Designing a minibinder against a VanZ-like domain-containing protein

The target is a VanZ-like domain-containing protein from Streptomycetaceae, or possibly one domain of it. Its site is mostly helical, with a broad hydrophobic middle, a polar loop at one end and several arginines at the other.

Target sequence: MTTHPTPPRPTTRPGLPRWVGPLYLTLSAILLPWIVHLSLSLPGRQLSEHYRMAWVGFDVFLLGQLARTGAYALRPRRRDRVPPHAAASAAMLCVDAWFDITTSTPHDLPLSLLLAATVELPLAGLCWWLATRPRT

The binder has 90 residues and meets the site with two helices.

Starting sequence: SKEREKLQAQMFANAATFFAKMSEQRKKFLKKLKELEEEAKKNGGSEEAKEKIEKNHLENQDIMADYLSEFMFNAFKISLEVDEVHDAEQ

Predicted starting complex, target first:
Amino acid sequence: MTTHPTPPRPTTRPGLPRWVGPLYLTLSAILLPWIVHLSLSLPGRQLSEHYRMAWVGFDVFLLGQLARTGAYALRPRRRDRVPPHAAASAAMLCVDAWFDITTSTPHDLPLSLLLAATVELPLAGLCWWLATRPRT
Amino acid sequence: SKEREKLQAQMFANAATFFAKMSEQRKKFLKKLKELEEEAKKNGGSEEAKEKIEKNHLENQDIMADYLSEFMFNAFKISLEVDEVHDAEQ
């Protein structure tokens, strides 16, 4: 005689669109090679190999952090992990933008500013918003 | 608990430390570079002067790479601590 409550088919949206993770992955896959190329194409000669390897490692780690942010955003039980990983991503993107601007030649500076203003810093701002938004 | 919020603050503090160290190192590098370039112009661009400038450039890059690696290591450690806190709260 117990009437079964209608179970909702949850479209699980834990406060974030499900495509946020793929968006972060896609943008990092596009942005990081551009940033690495710009960093490596500065005068180029006489650069320390240690310096270049550190930036390659940074780009790989940034990609990993963006992927972790996306993967956790897709899993409702792990969405609590999104804010700290988004914070890491935001910090790393600010580092990336600062370096692009401060190491650009005057000829390349407008492109670096454009990239920072339209891609790196807006994404860093989104990551910052994700890291600091209240949870309910 | 608010342990995750503390870890987020640590991440932003890690970035702030990185920016402070890099900004100071950039100032030191550029000041030294300007001094070496002026010395080289007075000496007519000797090979010794060129070697000093190159050495200063490479040392600066190694120091910057160390600061970047420090930032990345701390960021990775903090990210792992986030996962540990979440697992403990299960």

All structures and outcomes here come from computation, and none is measured. Each trial mutates the parent, meaning the best design so far, and mutations are carried forward only where stated.

1. What does D66M do in binder helix 2? Result: The modelled interaction is about unchanged. D66 hydrogen-bonds to target H50, while methionine finds no lasting partner, so that bond appears dispensable.

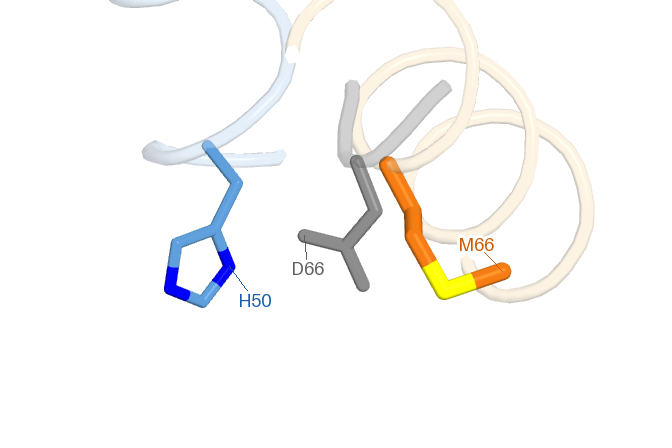
D66M beside target H50, with the old side chain gray, the new one orange and target residues blue. Dashes in these pictures mark polar contacts in a single prediction; the discussion ignores those that don't recur across predictions.

2. How do A65Q and M72A fare together in helix 2? Result: The calculation disfavors them. In the parent, A65 rests against target H50 and Y51, and M72 against target G57, F58 and F61. The mutant cannot be placed reliably, so its contacts and each mutation's share are unknown.

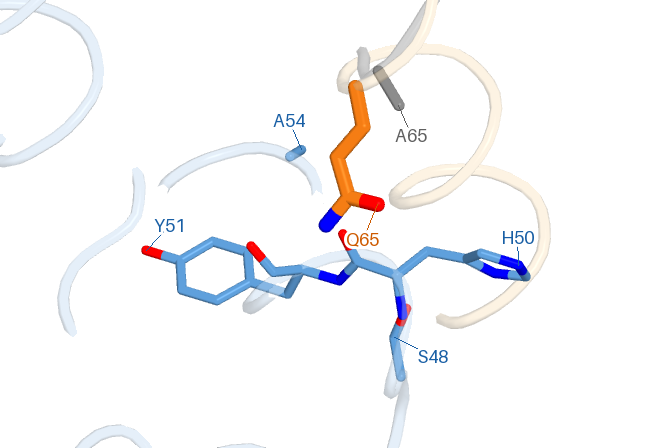
A65Q with target S48, H50, Y51 and A54.

3. What follows from H57S and D83N in helix 2? Result: The modelled interaction gets weaker. H57 has no regular partner, whereas D83 forms a salt bridge with target R81 and a hydrogen bond with target H85. Losing the charge is a plausible cause, but the mutations are not separated and the mutant's placement is uncertain.

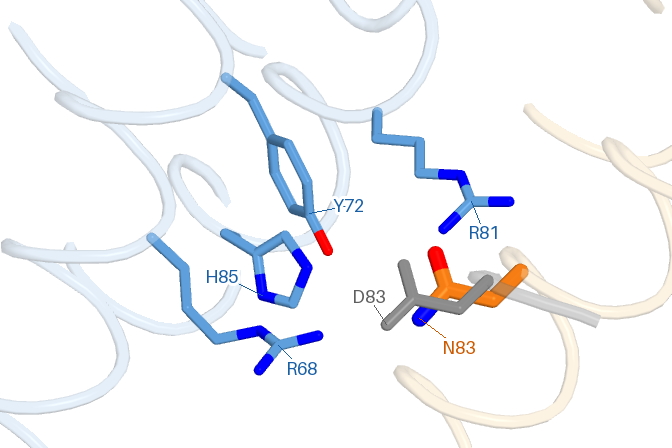
D83N with target R68, Y72, R81 and H85.

4. What does A65G do? Result: The calculation has no clear preference. Alanine's methyl group lies against target H50 and Y51, while glycine only grazes them and target A54. The methyl seems to add little, or new contacts from binder M64 and D66 may compensate.

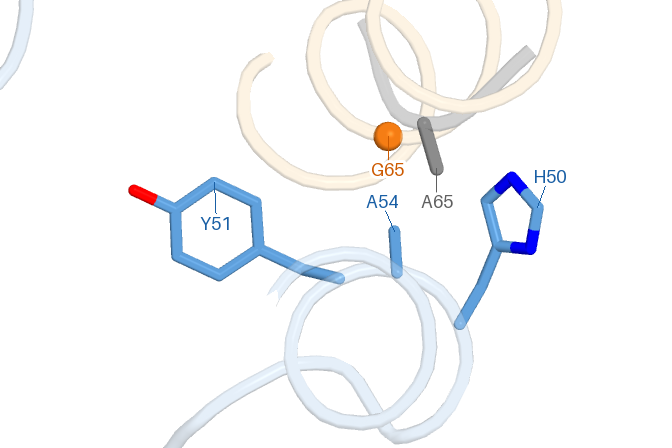
A65G with target H50, Y51 and A54.

5. How do F29Y in helix 1 and A75Q in helix 2 fare? Result: The pair is favored by the calculation, and both are carried forward. Position 29 makes no lasting contact before or after. A75 touches target F61, whereas glutamine hydrogen-bonds to the backbone of target A88, and binder Q8 and M11 gain packing. The new bond may help, though neither mutation is tested alone.

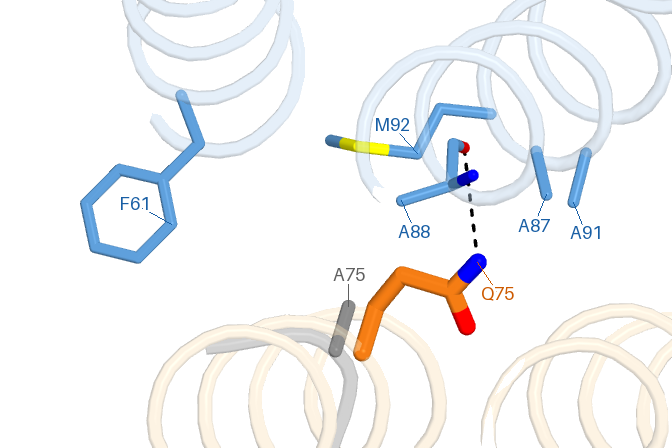
A75Q with target F61, A87, A88, A91 and M92.

6. What happens with R4V in helix 1? Result: The modelled interaction gets stronger, and V4 joins the parent. Arginine sits near target R135, another positive charge, while valine settles against target P84. The gain probably reflects relief of repulsion, the new nonpolar contact, or both.

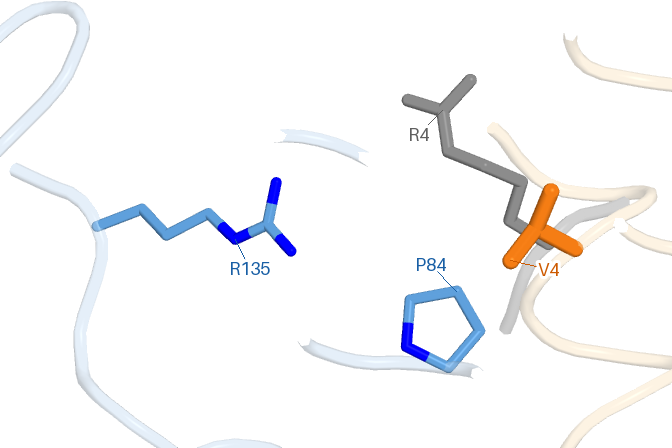
R4V with target P84 and R135.

7. What comes of pairing M11K in helix 1 with A65G? Result: The pair is disfavored by the calculation. M11 covers target A87 and A88, but lysine holds no contact, and binder V4 and Q8 lose packing too. G65 again only skims the target. Since A65G is neutral in an earlier parent, the likelier cause is replacing a nonpolar contact with a charged side chain at 11.

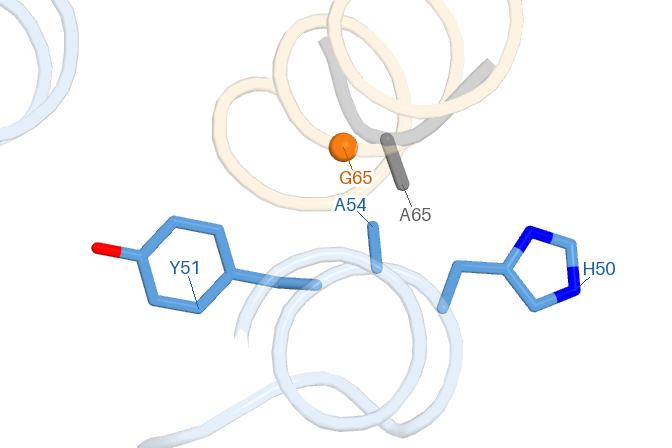
A65G with target H50, Y51 and A54.

8. How does F12V in helix 1 fare? Result: The modelled interaction stays much the same. Phenylalanine contacts target A87 in this parent, and valine contacts target W128 instead. A smaller hydrophobic side chain apparently suffices.

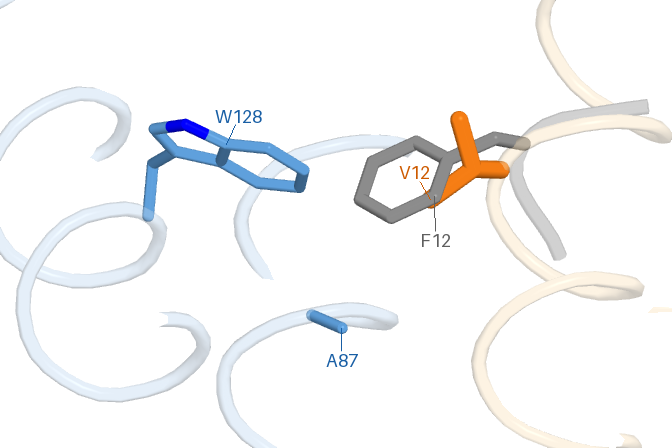
F12V with target A87 and W128.

9. What does L68Y do in helix 2? Result: The modelled interaction gets much weaker. Leucine nestles against target F58 and F99. Tyrosine meets target A54, W55, F58 and V95 but loses F99, and binder M64 leaves target Y51. A rigid ring with a polar tip may fit this hydrophobic patch poorly, despite its wider reach.

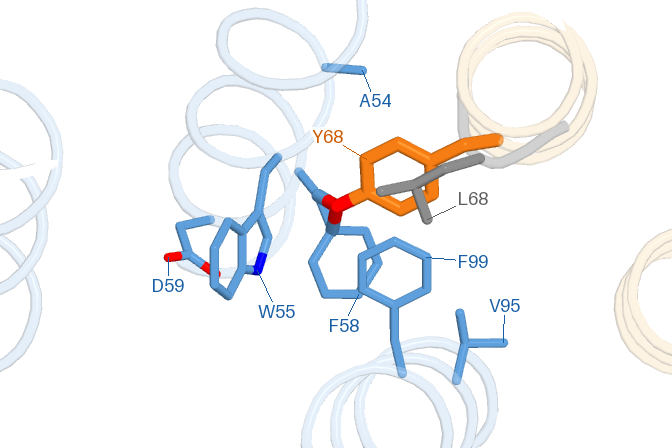
L68Y with target A54, W55, F58, D59, V95 and F99.

10. What happens with M22L in helix 1 and Q61V in helix 2? Result: The calculation strongly disfavors them. Leucine keeps methionine's contact with target F99 and adds target W98 and T102. Q61 lies against target L47 and Y51 and hydrogen-bonds to the backbone of target S48, while valine retains only Y51. A looser hold on this loop may matter, but M22L could also contribute.

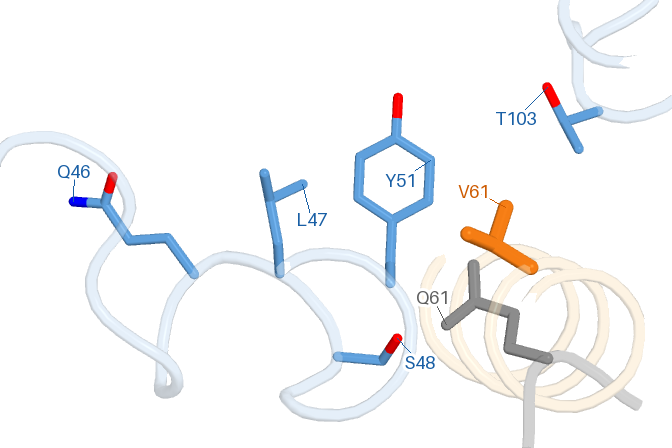
Q61V with target Q46, L47, S48, Y51 and T103.

11. What is the effect of H86L near the end of helix 2? Result: The calculation rates it level with the parent. Both side chains lean on target R81, suggesting that this contact does not need histidine's polar ring.

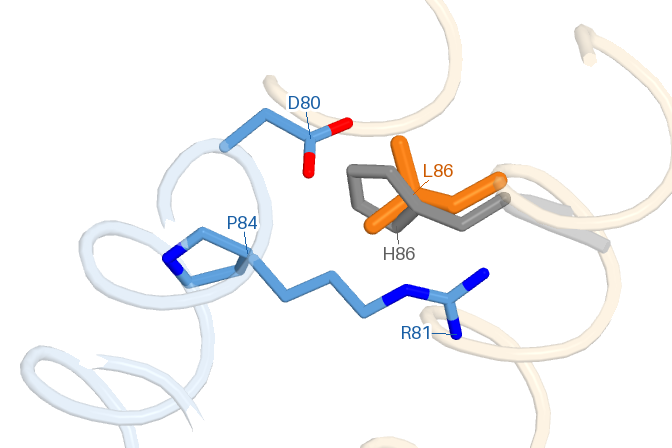
H86L with target D80, R81 and P84.

12. How does L68K fare? Result: It weakens the modelled interaction. Lysine keeps the contacts with target F58 and F99 and adds a salt bridge to target D96, while binder M64 loses target Y51. Burying a charge among aromatic rings probably costs more than the bridge returns.

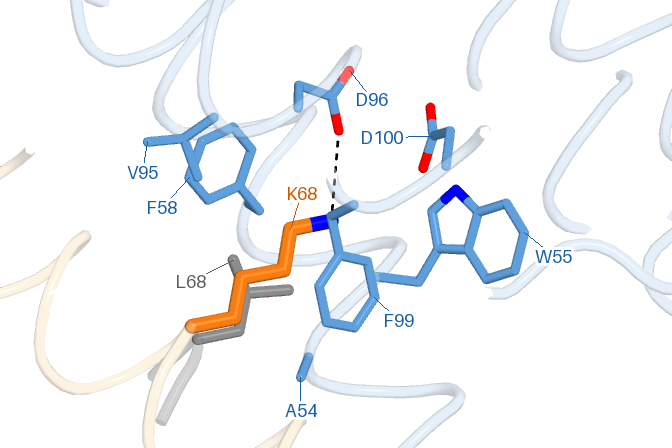
L68K amid target residues including F58, D96 and F99.

13. What do L68F and Q75R do together? Result: The combination is disfavored by the calculation. Phenylalanine adds target A54, V95 and D96 to leucine's partners. Arginine keeps glutamine's contact with target M92 and adds target A88. However, binder Q8 and M11 lose target A87, and binder Q61 loses target L47. Extra bulk at either position may shift the binder.

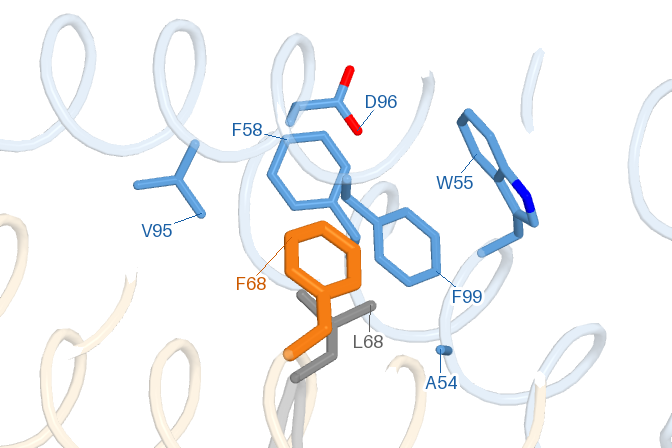
L68F with target A54, W55, F58, V95, D96 and F99.

14. What follows from A65M? Result: The modelled interaction gets weaker. Methionine keeps target Y51 but trades target H50 for A54 and F99, while binder R26 and M64 lose contacts. Since glycine is tolerated, this position seems to suit small residues.

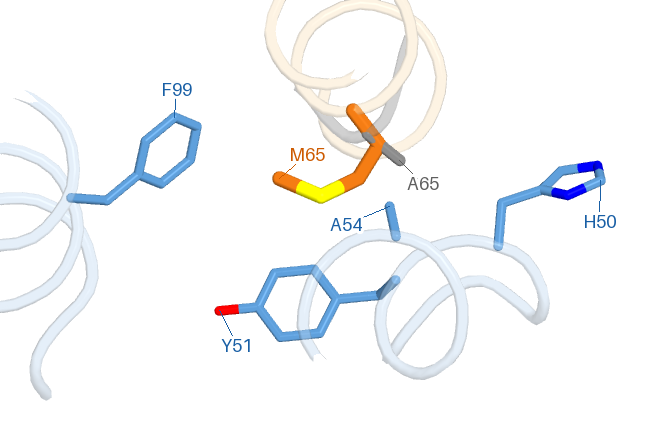
A65M with target H50, Y51, A54 and F99.

15. What does L80Y do in helix 2? Result: The calculation favors it, and Y80 enters the parent. Leucine has no lasting contact, and tyrosine only brushes target R68. Binder Q75 regains its hydrogen bond to the backbone of target A88, absent from the parent's model, while binder R26 loses one to target T102. These small shifts do not clearly explain the gain.

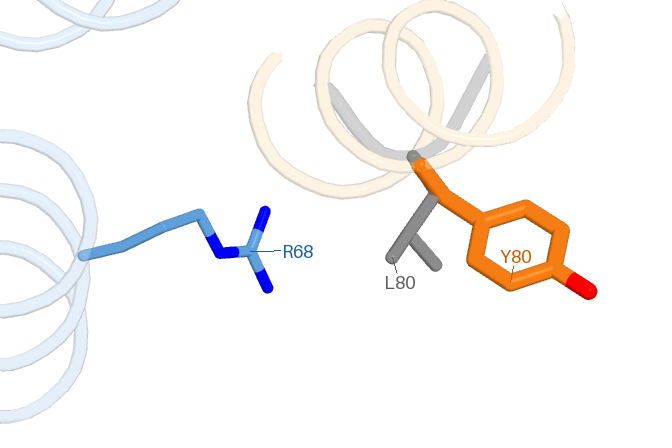
L80Y with target R68.

16. How does Q61M fare? Result: It is disfavored by the calculation. Methionine preserves the packing against target L47 and Y51 but loses the hydrogen bond to the backbone of target S48. This points to glutamine's amide as the useful feature, consistent with trial 10.

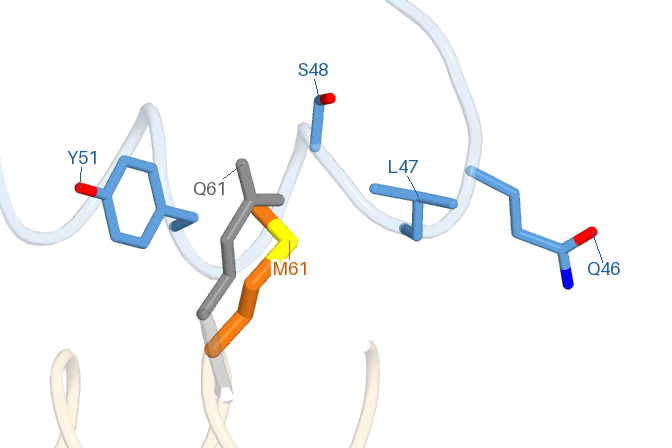
Q61M with target Q46, L47, S48 and Y51.

17. What happens when L68K accompanies S79L in helix 2? Result: The modelled interaction weakens. Lysine again bridges to target D96, and leucine presses against target Q65, H85 and A88, which serine only grazes. Binder Q8 and Q75 lose their hydrogen bonds to the target backbone. The buried lysine may again be responsible, and the effect of S79L alone is unknown.

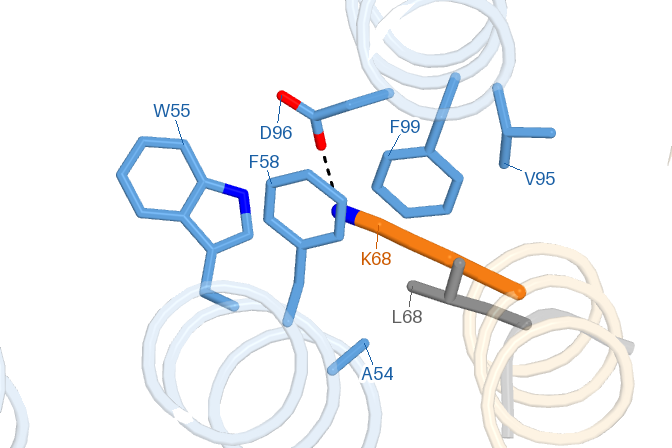
L68K amid target residues including F58, D96 and F99.

18. What comes of Q8E in helix 1 with M72L? Result: The calculation disfavors the pair. Glutamate gains a salt bridge to target R135 but gives up glutamine's contact with target A87 and hydrogen bond to the backbone of target A131. Leucine, like methionine, touches target F58 and F61. Glutamate's inability to donate that bond may matter, though the two effects cannot be separated.

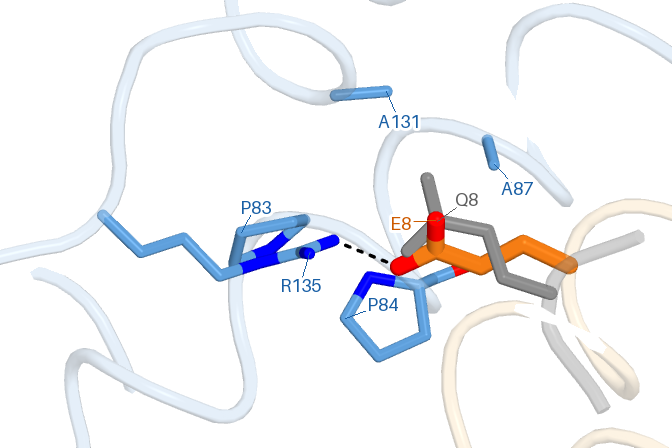
Q8E with target P83, P84, A87, A131 and R135.

The best design comes from trial 15 and carries R4V, F29Y, A75Q and L80Y. Its interface is predicted with confidence, and its modelled interaction is much stronger than that of the start.

Final sequence: SKEVEKLQAQMFANAATFFAKMSEQRKKYLKKLKELEEEAKKNGGSEEAKEKIEKNHLENQDIMADYLSEFMFNQFKISYEVDEVHDAEQ

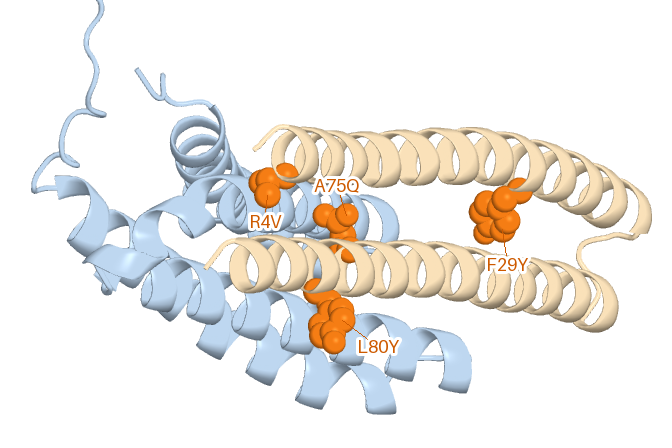
The final complex, with the target pale blue, the binder pale orange and side chains that differ from the start as orange spheres.

For this target, the predictions favor a hydrophobic center supported by well-placed polar groups. Binder F18, F19 and M22 cover the target helix around V95, W98 and F99, while binder L68, F71 and M72 surround target F58. Glutamines at binder positions 8, 61 and 75 hydrogen-bond to the target backbone, and acidic binder D83 and D87 meet target arginines. The calculation also prefers valine at binder position 4, tyrosine at 80 and probably a nonpolar residue at 11, while positions 12, 66 and 86 tolerate the replacements tried.

The predictions argue against a positive charge near target R135, a large side chain at binder position 65, loss of the amide at 61, and an aromatic or lysine residue in place of leucine at 68. Added contacts or salt bridges are not necessarily favored when existing packing and hydrogen bonds are lost in exchange.